Target, pseudouridine synthase: MKELGKTSQKSVANAVASDQVSMIEIDDSAAGQRIDNFLLRVCKGVPKSHIYRILRSGEVRVNKGRVDAQYRLAHGDLVRVPPVRVARADEPAVNAPVPSAHFDILYEDEHLLVIDKPAGVAVHGGSGVAFGVIEQLRAARPQAKFLELVHRLDRETSGVLMLAKKRAALVNLHEQIRENRMDKRYYACVHGEWASDWGRRRAVKEPLHKYLLPDGERRVRVQPDGLPSHTIFNLVDRWPGYALLEAELKTGRTHQIRVHLAHLGLPIVGDAKYGDFALNKALARANAQPGLKRMFLHAYRLKLTHPASGETLQIEAPLPADCRRFVEQLAEMSAQPRESRGQAKQHEPQDNAQDDAKRGQPRNETGTHG

Starting minibinder: MSEELRKRLKKELGHLAYDTQMAEDHKDDIIEDLFKAVKEIESEEKRRKISAKLKELDEIMVKMEQIIREAQKVVAE

In silico complex, binder last:
């Protein structure tokens, strides 16, 4: 059993008494318990009558659905607890430890650690209540003398994230990045039409410029005097109104893939900054077909030279289950006759070289021409 | 310019560019949270003054990256 730095914890605790929404993932310690008893335990200082009221009103959700107070929690349930009364200053939340990490480990040795970062988790915490990957991993590894991020992913991007466990490894890995000696590959699902005259491969070299909106939101745009940026996109598969692309990252500017795709008129599905907002809302509905509630951008492969041994190391993260289901839904809708699908519209199935029905396995690229 | 000097300048400017990008990325990790916190300040005048300084900082750091790029372009010519 491969188990590094994790402790099963989570339902934690005694500390849910917040003026903000709390999301709690149920582990084995809480599985099988009635939700009302669970809430009475974790929402300390909240009257029993209020707990039952938020259950009756549907303000408490399990896996985005309403439940009765007698519902028994299952392992992996995601419980949404609405804002409750702020507890007194001596409440454990004032001094609560950073939550323990439960990240999937893709590779680990004495020099480096590679995880599969979930979407929606920042790599670094801010001044707010959110804890990023690095804070959670350090809390789960109190004996670690050194643990640092080698690179970053956007908060809403999933996939391969590498950390160094020794300073010498960090220095070496940063040198590889500076010298463009790492091969970083992403899957992105985009909305729009990959033009038939673009072939299977298209480079985007538009320079990028960072700026802030008045409310402090980070934005990036294509601008001729921006920083040099280079992304190569390879067509993996396409369907009416959608395409699955592999992005090969030659530079790593903020929001680079997202902005380069938006520049091509192919915004990433689920991108809340540069995407199609109306489409994203439609895809996020509970009954949507196809449906997706995240940005479809996944760092699926990283190839590098091991910082100590010098051997080639290739690490892959499988396409997340929700992204895989979305692709499967696109393929199914393109393949089925309208009649068998009721009133759903269908375009002609695309005829690509297809492993697309199988999720999570990128094709090896053979023979690159410059 | 000598080819040896050109190689050395490219290497050193490349290192500086990367470190500057990393510092900018670290600033970005907290800038949105800082703006959110500033909006909780009751004094409109203090909100405006602090927001202006945070925007100025962001613009300076973006400009630092551009200056390094400009230097890299001159070395490549």
């Amino acid at each position: 059993m491969k188990e590094l730095g994790k402790t099963s914890q989570k339902s934690v605790a005694n500390a849910v008494a917040s003026d903000q929404v709390s999301m709690i993932e149920i582990d084995d310690s809480a599985a099988g318990q009635r939700i009302d008893n669970f809430l009475l335990r974790v929402c300390k200082g909240v009257p029993k009558s209020h707990i039952y009221r938020i259950l009756r009103s549907g303000e408490v959700r399990v896996n985005k659905g309403r439940v009765d107070a007698q519902y028994r929690l299952a392992h992996g349930d995601l419980v949404r607890v609405p804002p409750v009364r702020v507890a007194r200053a001596d409440e454990p939340a004032v001094n609560a430890p950073v939550p323990s990490a439960h990240f999937d480990i893709l590779y680990e040795d004495e020099h480096l650690l590679v995880i599969d970062k979930p979407a929606g988790v920042a790599v670094h915490g801010g001044s707010g209540v959110a804890f990023g990957v690095i804070e959670q991993l350090r809390a789960a590894r109190p004996q670690a003398k050194f643990l640092e991020l080698v690179h970053r992913l956007d908060r809403e991007t999933s996939g391969v994230l590498m950390l160094a466990k020794k300073r010498a490894a960090l220095v070496n890995l940063h040198e590889q990045i500076r010298e463009n000696r790492m091969d970083k590959r992403y899957y992105a699902c985009v909305h729009g039409e990959w033009a038939s005259d673009w072939g299977r491969r298209r480079a985007v070299k538009e320079p990028l410029h960072k700026y802030l909106l008045p409310d402090g939101e980070r934005r990036v745009r294509v601008q001729p005097d921006g920083l040099p940026s280079h992304t190569i996109f390879n067509l993996v598969d396409r369907w009416p109104g959608y395409a699955l692309l592999e992005a090969e990252l030659k530079t790593g500017r903020t929001h680079q893939i997202r902005v380069h795709l938006a520049h091509l008129g192919l915004p990433i599905v689920g991108d809340a900054k540069y995407g199609d907002f109306a489409l994203n809302k439609a895809l996020a509905r509970a009954n949507a077909q196809p449906g997706l509630k995240r940005m479809f951008l996944h760092a699926y492969r990283l190839k590098l030279t091991h910082p100590a041994s010098g051997e080639t190391l290739q690490i892959e993260a499988p396409l997340p289950a929700d992204c895989r289901r979305f692709v499967e839904q696109l393929a199914e809708m393109s393949a089925q006759p309208r009649e068998s699908r009721g009133q759903a519209k269908q375009h002609e199935p695309q005829d690509n070289a297809q492993d697309d029905a199988k999720r999570g396995q990128p094709r090896n690229e053979t023979g690159t021409h410059g | 310019m000598s080819e040896e000097l050109r190689k050395r300048l490219k290497k050193e400017l490349g290192h500086l560019a990367y470190d500057t990008q990393m510092a900018e990325d670290h600033k970005d990790d907290i800038i949105e949270d800082l703006f959110k916190a500033v909006k909780e300040i009751e004094s409109e005048e203090k909100r405006r003054k602090i927001s202006a300084k945070l925007k100025e900082l962001d613009e300076i750091m973006v400009k630092m990256e551009q200056i390094i790029r400009e230097a890299q372009k001159v070395v490549a010519e």

All structures and binding changes described here were predicted by computation, not observed in experiments.

## Position 21

The Gln21Arg variant was predicted to bind about as well as its parent, the starting design, which was retained. Gln21 had hydrogen-bonded to target Arg253 and the backbone of Gly252, whereas arginine put a like charge beside Arg253. A new salt bridge from binder Glu65 to Arg253 may have helped offset this and the loss of salt bridges elsewhere.

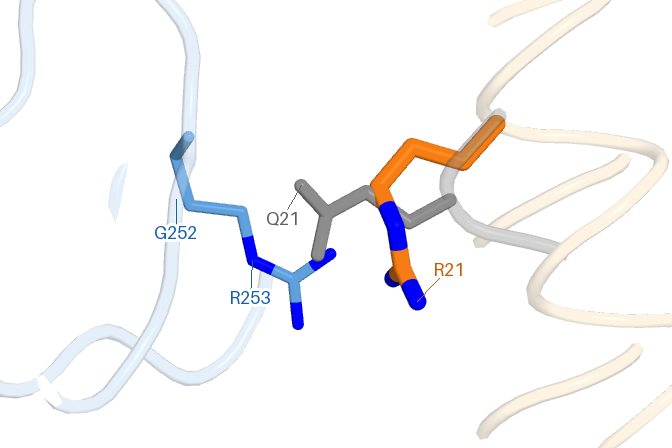
Gln21Arg near target Gly252 and Arg253, with the old side chain gray, the new one orange and target residues blue. Here and below, any dashes link polar atoms that lie close in one sampled model; the description keeps to bonds found in a majority of the models.

## Position 62

With Val62Asp, engagement with the target was expected to be impaired. Valine had rested against target Lys210, while the aspartate variant could not be placed reliably. The site may favor nonpolar contact with the lysine's hydrocarbon stem over an opposite charge.

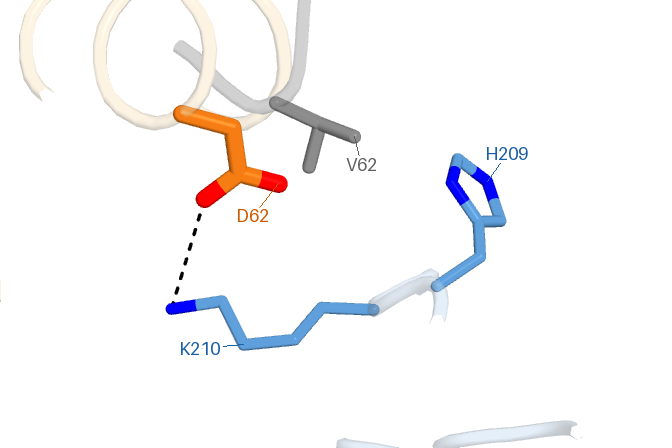
Val62Asp near target His209 and Lys210.

## Position 31

Following Ile31Gln, predicted binding was greatly reduced. Isoleucine had packed against target Leu212, and the variant's binding geometry was uncertain. A polar amide probably made a poor substitute at this hydrophobic contact.

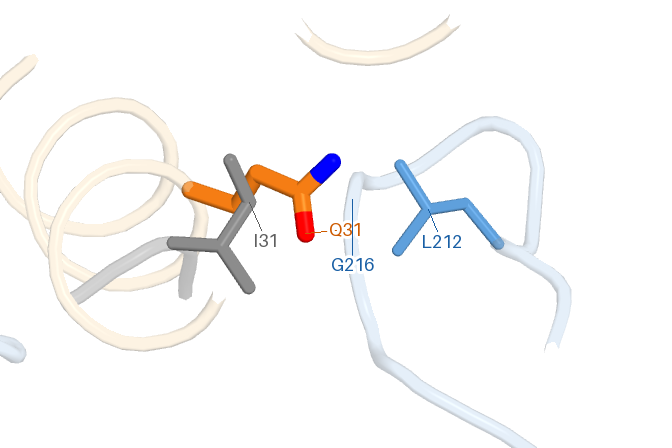
Ile31Gln with target Leu212 and Gly216.

## Position 29

For modelled binding, Asp29Thr was roughly neutral, and the parent stayed. Threonine kept the contact with target His124 but gave up the salt bridge to Arg152, suggesting that this charge pair contributed little.

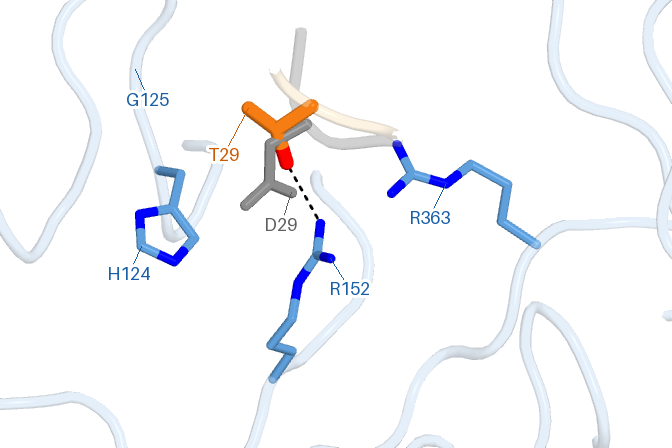
Asp29Thr beside target His124 and Arg152.

## Position 69

Versus the parent, the Arg69His variant was computed to be the stronger binder, and it became the new parent. Both side chains lay against target Leu227 and Pro228, while binder Glu32 lost its packing with target Glu217 and its salt bridge to Lys273. A compact ring may suit the nonpolar loop residues better than a long charged chain, but the contacts did not clearly explain the gain.

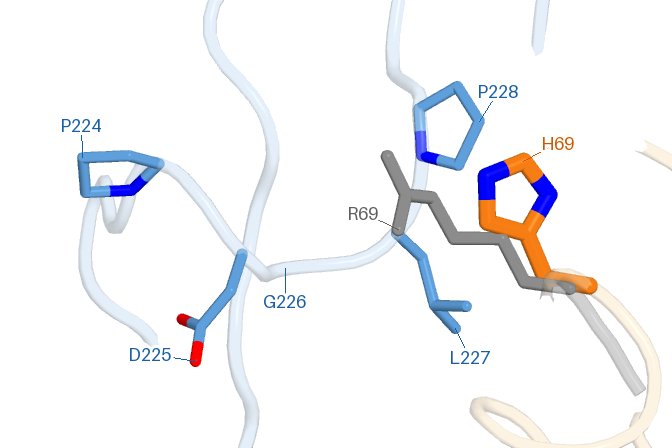
Arg69His along the target loop from Pro224 to Pro228.

## Positions 35 and 66

When the binder took on Phe35Val + Gln66Met, its predicted engagement weakened. Valine still touched target Asp215 and Gly216 but no longer reached Leu212. Methionine exchanged the parent's hydrogen bond to target His209 for packing against Gly226 and Leu227. The lost leucine contact was a plausible cause, although neither change was tested alone.

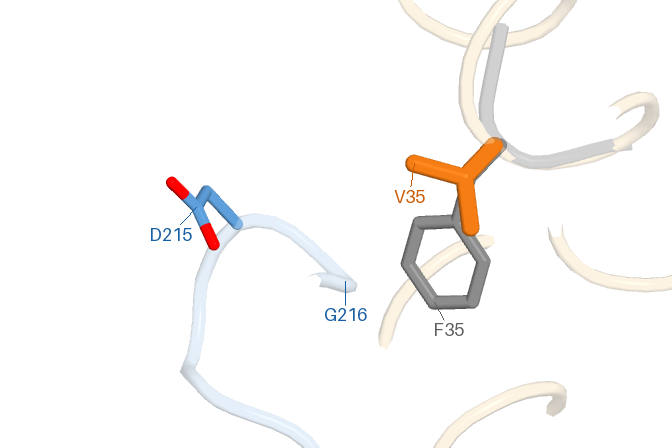
Phe35Val near target Asp215 and Gly216, with the old binder superimposed on the new pose.

## Positions 18 and 66

After Tyr18Phe + Gln66Leu, computed binding was enhanced, and both changes were carried forward. Phenylalanine kept tyrosine's contacts with His174, Ile177 and Arg178 on a target helix, though binder His15 lost its hydrogen bond to Arg178. Leucine, like methionine before it, traded the bond to target His209 for contact with Gly226 and Leu227. A more hydrophobic fit at either site could have helped, and the credit could not be divided.

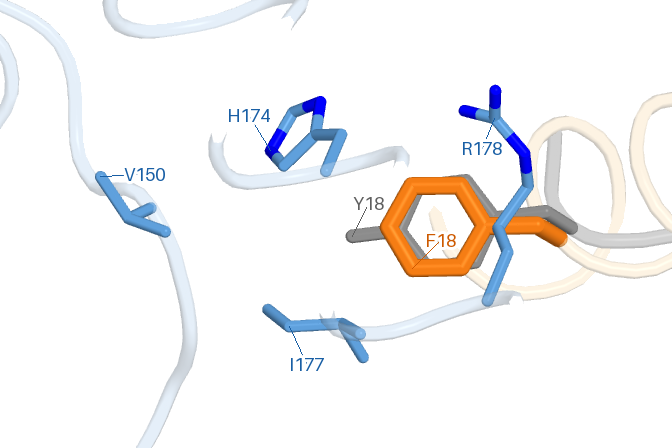
Tyr18Phe among target Val150, His174, Ile177 and Arg178.

## Position 18

As far as predicted binding went, Phe18Gly was detrimental. The ring had covered target His174, Ile177 and Arg178, whereas glycine only grazed Arg178. The binder shifted, and its His15 also lost contact with that arginine. The ring probably served as an anchor, and glycine may also have destabilized the binder's first helix.

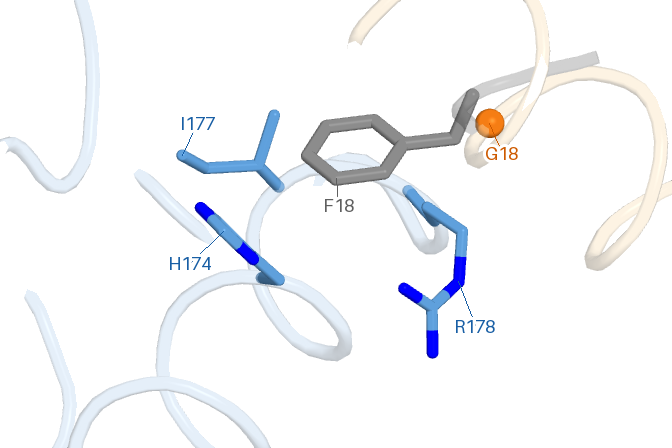
Phe18Gly facing target His174, Ile177 and Arg178.

## Position 35

The Phe35Ser variant was modelled as a weaker binder than the parent. Of phenylalanine's contacts with target Leu212, Asp215 and Gly216, serine retained only Gly216, and the binder moved on the target. As with valine, a smaller side chain fell short of Leu212, suggesting that hydrophobic reach mattered here.

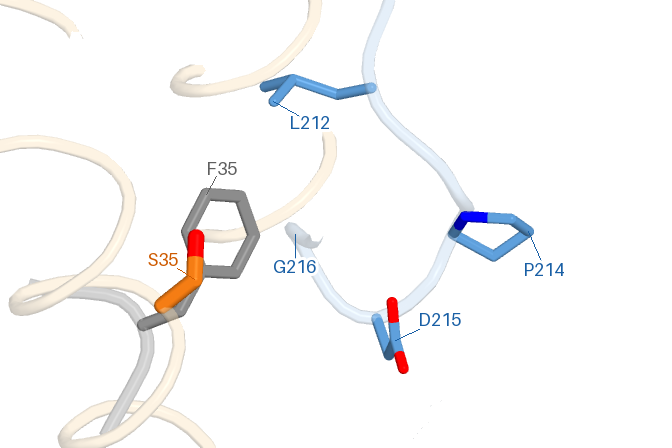
Phe35Ser with target Leu212, Pro214, Asp215 and Gly216.

## Position 24

With Glu24Asn, engagement was expected to improve, and this variant became the parent. Glutamate's packing against target Lys210 and salt bridges to Lys210 and Arg218 gave way to a hydrogen bond to Lys210. Binder His26 gained contact with target His124, while binder His69 left target Leu227. The charge may have been redundant, since binder Asp25, Asp28 and Asp58 also paired with these basic residues.

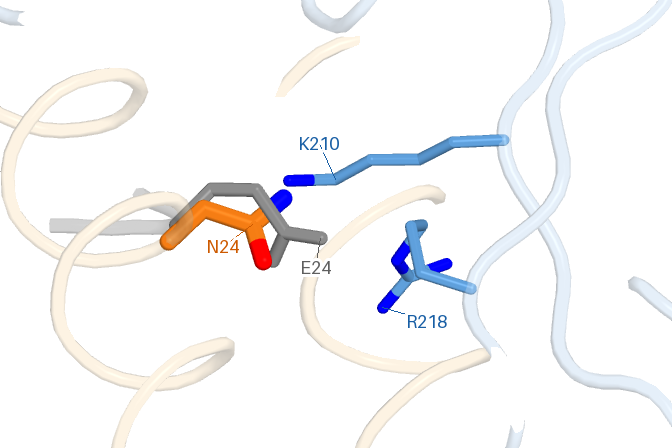
Glu24Asn near target Lys210 and Arg218.

## Position 58

Following Asp58Glu, predicted binding fell. Both acids touched target Leu212 and formed a salt bridge with Arg218, and binder Ile31 and Glu32 even regained contacts, so the contacts did not explain the loss. The longer, more flexible side chain may have been costlier to hold in place.

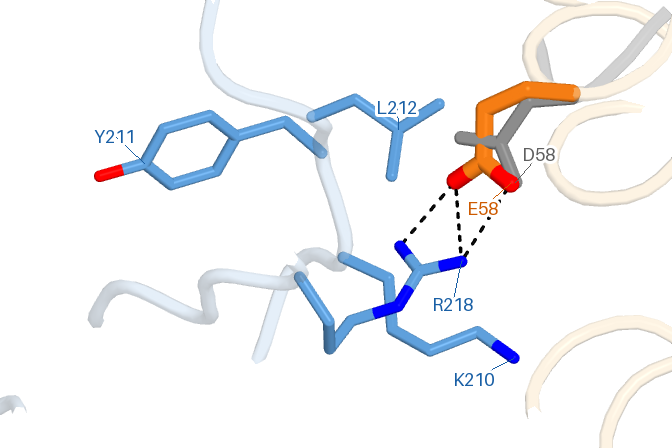
Asp58Glu beside target Lys210, Tyr211, Leu212 and Arg218.

## Position 25

In terms of computed binding, Asp25Glu was about neutral, and it was not kept. Glutamate stayed against target Arg152 but lost the salt bridge to Lys210, which perhaps had enough other partners.

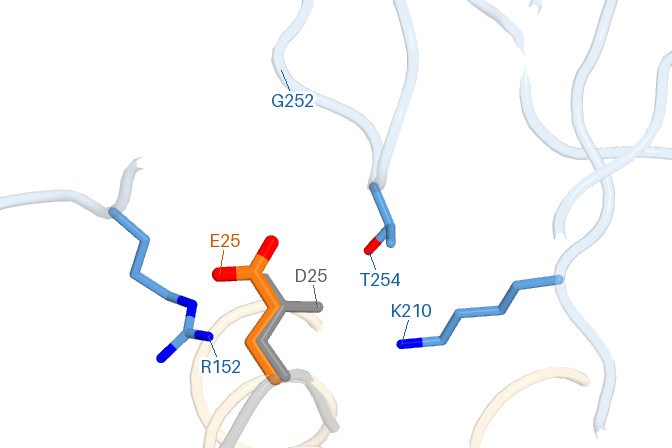
Asp25Glu among target Arg152, Lys210, Gly252 and Thr254.

## Positions 18 and 58

Against the parent, the Phe18Tyr + Asp58Asn variant was predicted to be the weaker binder. Tyrosine kept the ring's contacts and added a hydrogen bond to the backbone of target Val150. Asparagine stayed against target Leu212 but lost the salt bridge to Arg218, which also switched its charge pairing from binder Asp28 to Asp29. Removing the charge, partly burying the hydroxyl or both could have been responsible.

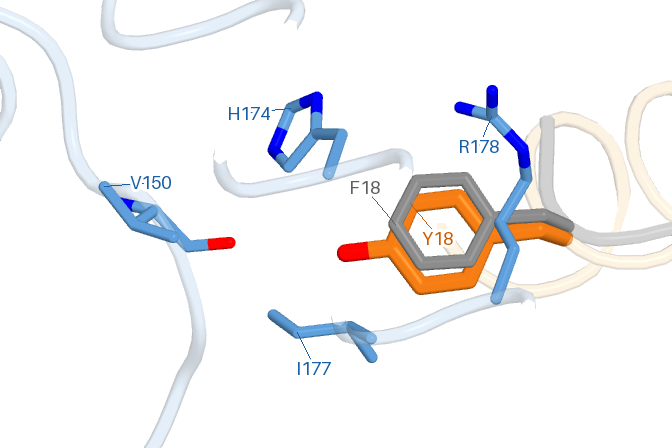
Phe18Tyr with target Val150, His174, Ile177 and Arg178.

## Resulting design

The best design carried Tyr18Phe + Glu24Asn + Gln66Leu + Arg69His. It was predicted to bind far better than the starting design, with a confidently modelled interface.

Its sequence: MSEELRKRLKKELGHLAFDTQMANDHKDDIIEDLFKAVKEIESEEKRRKISAKLKELDEIMVKMELIIHEAQKVVAE

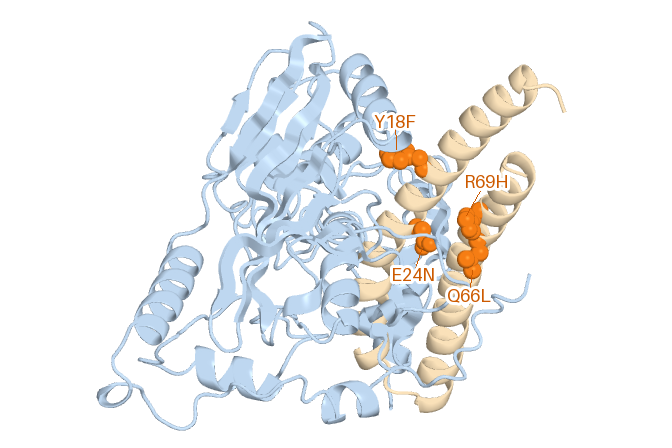
The final complex, with the target pale blue, the binder pale orange and side chains that differ from the start as orange spheres.

The predictions favored an interface built on nonpolar contacts: an aromatic ring at binder position 18 against the target helix bearing Ile177, a large hydrophobe at 35 reaching target Leu212, and valine at 62 against target Lys210. Isoleucine at 31 was strongly preferred to glutamine, although its Leu212 contact was absent from the final model. Along the target loop from Gly226 to Pro228, they favored histidine at binder position 69 and, in combination with Phe18, leucine at 66.

Near target Lys210 and Arg218, the preferred binder residues were a neutral amide at 24 and a short acid at 58. More salt bridges did not guarantee better predicted binding, and binder positions 21, 25 and 29 each tolerated the substitution tried. The changes to avoid were removing the rings at 18 or 35, making 31 or 62 polar, and lengthening the acid at 58.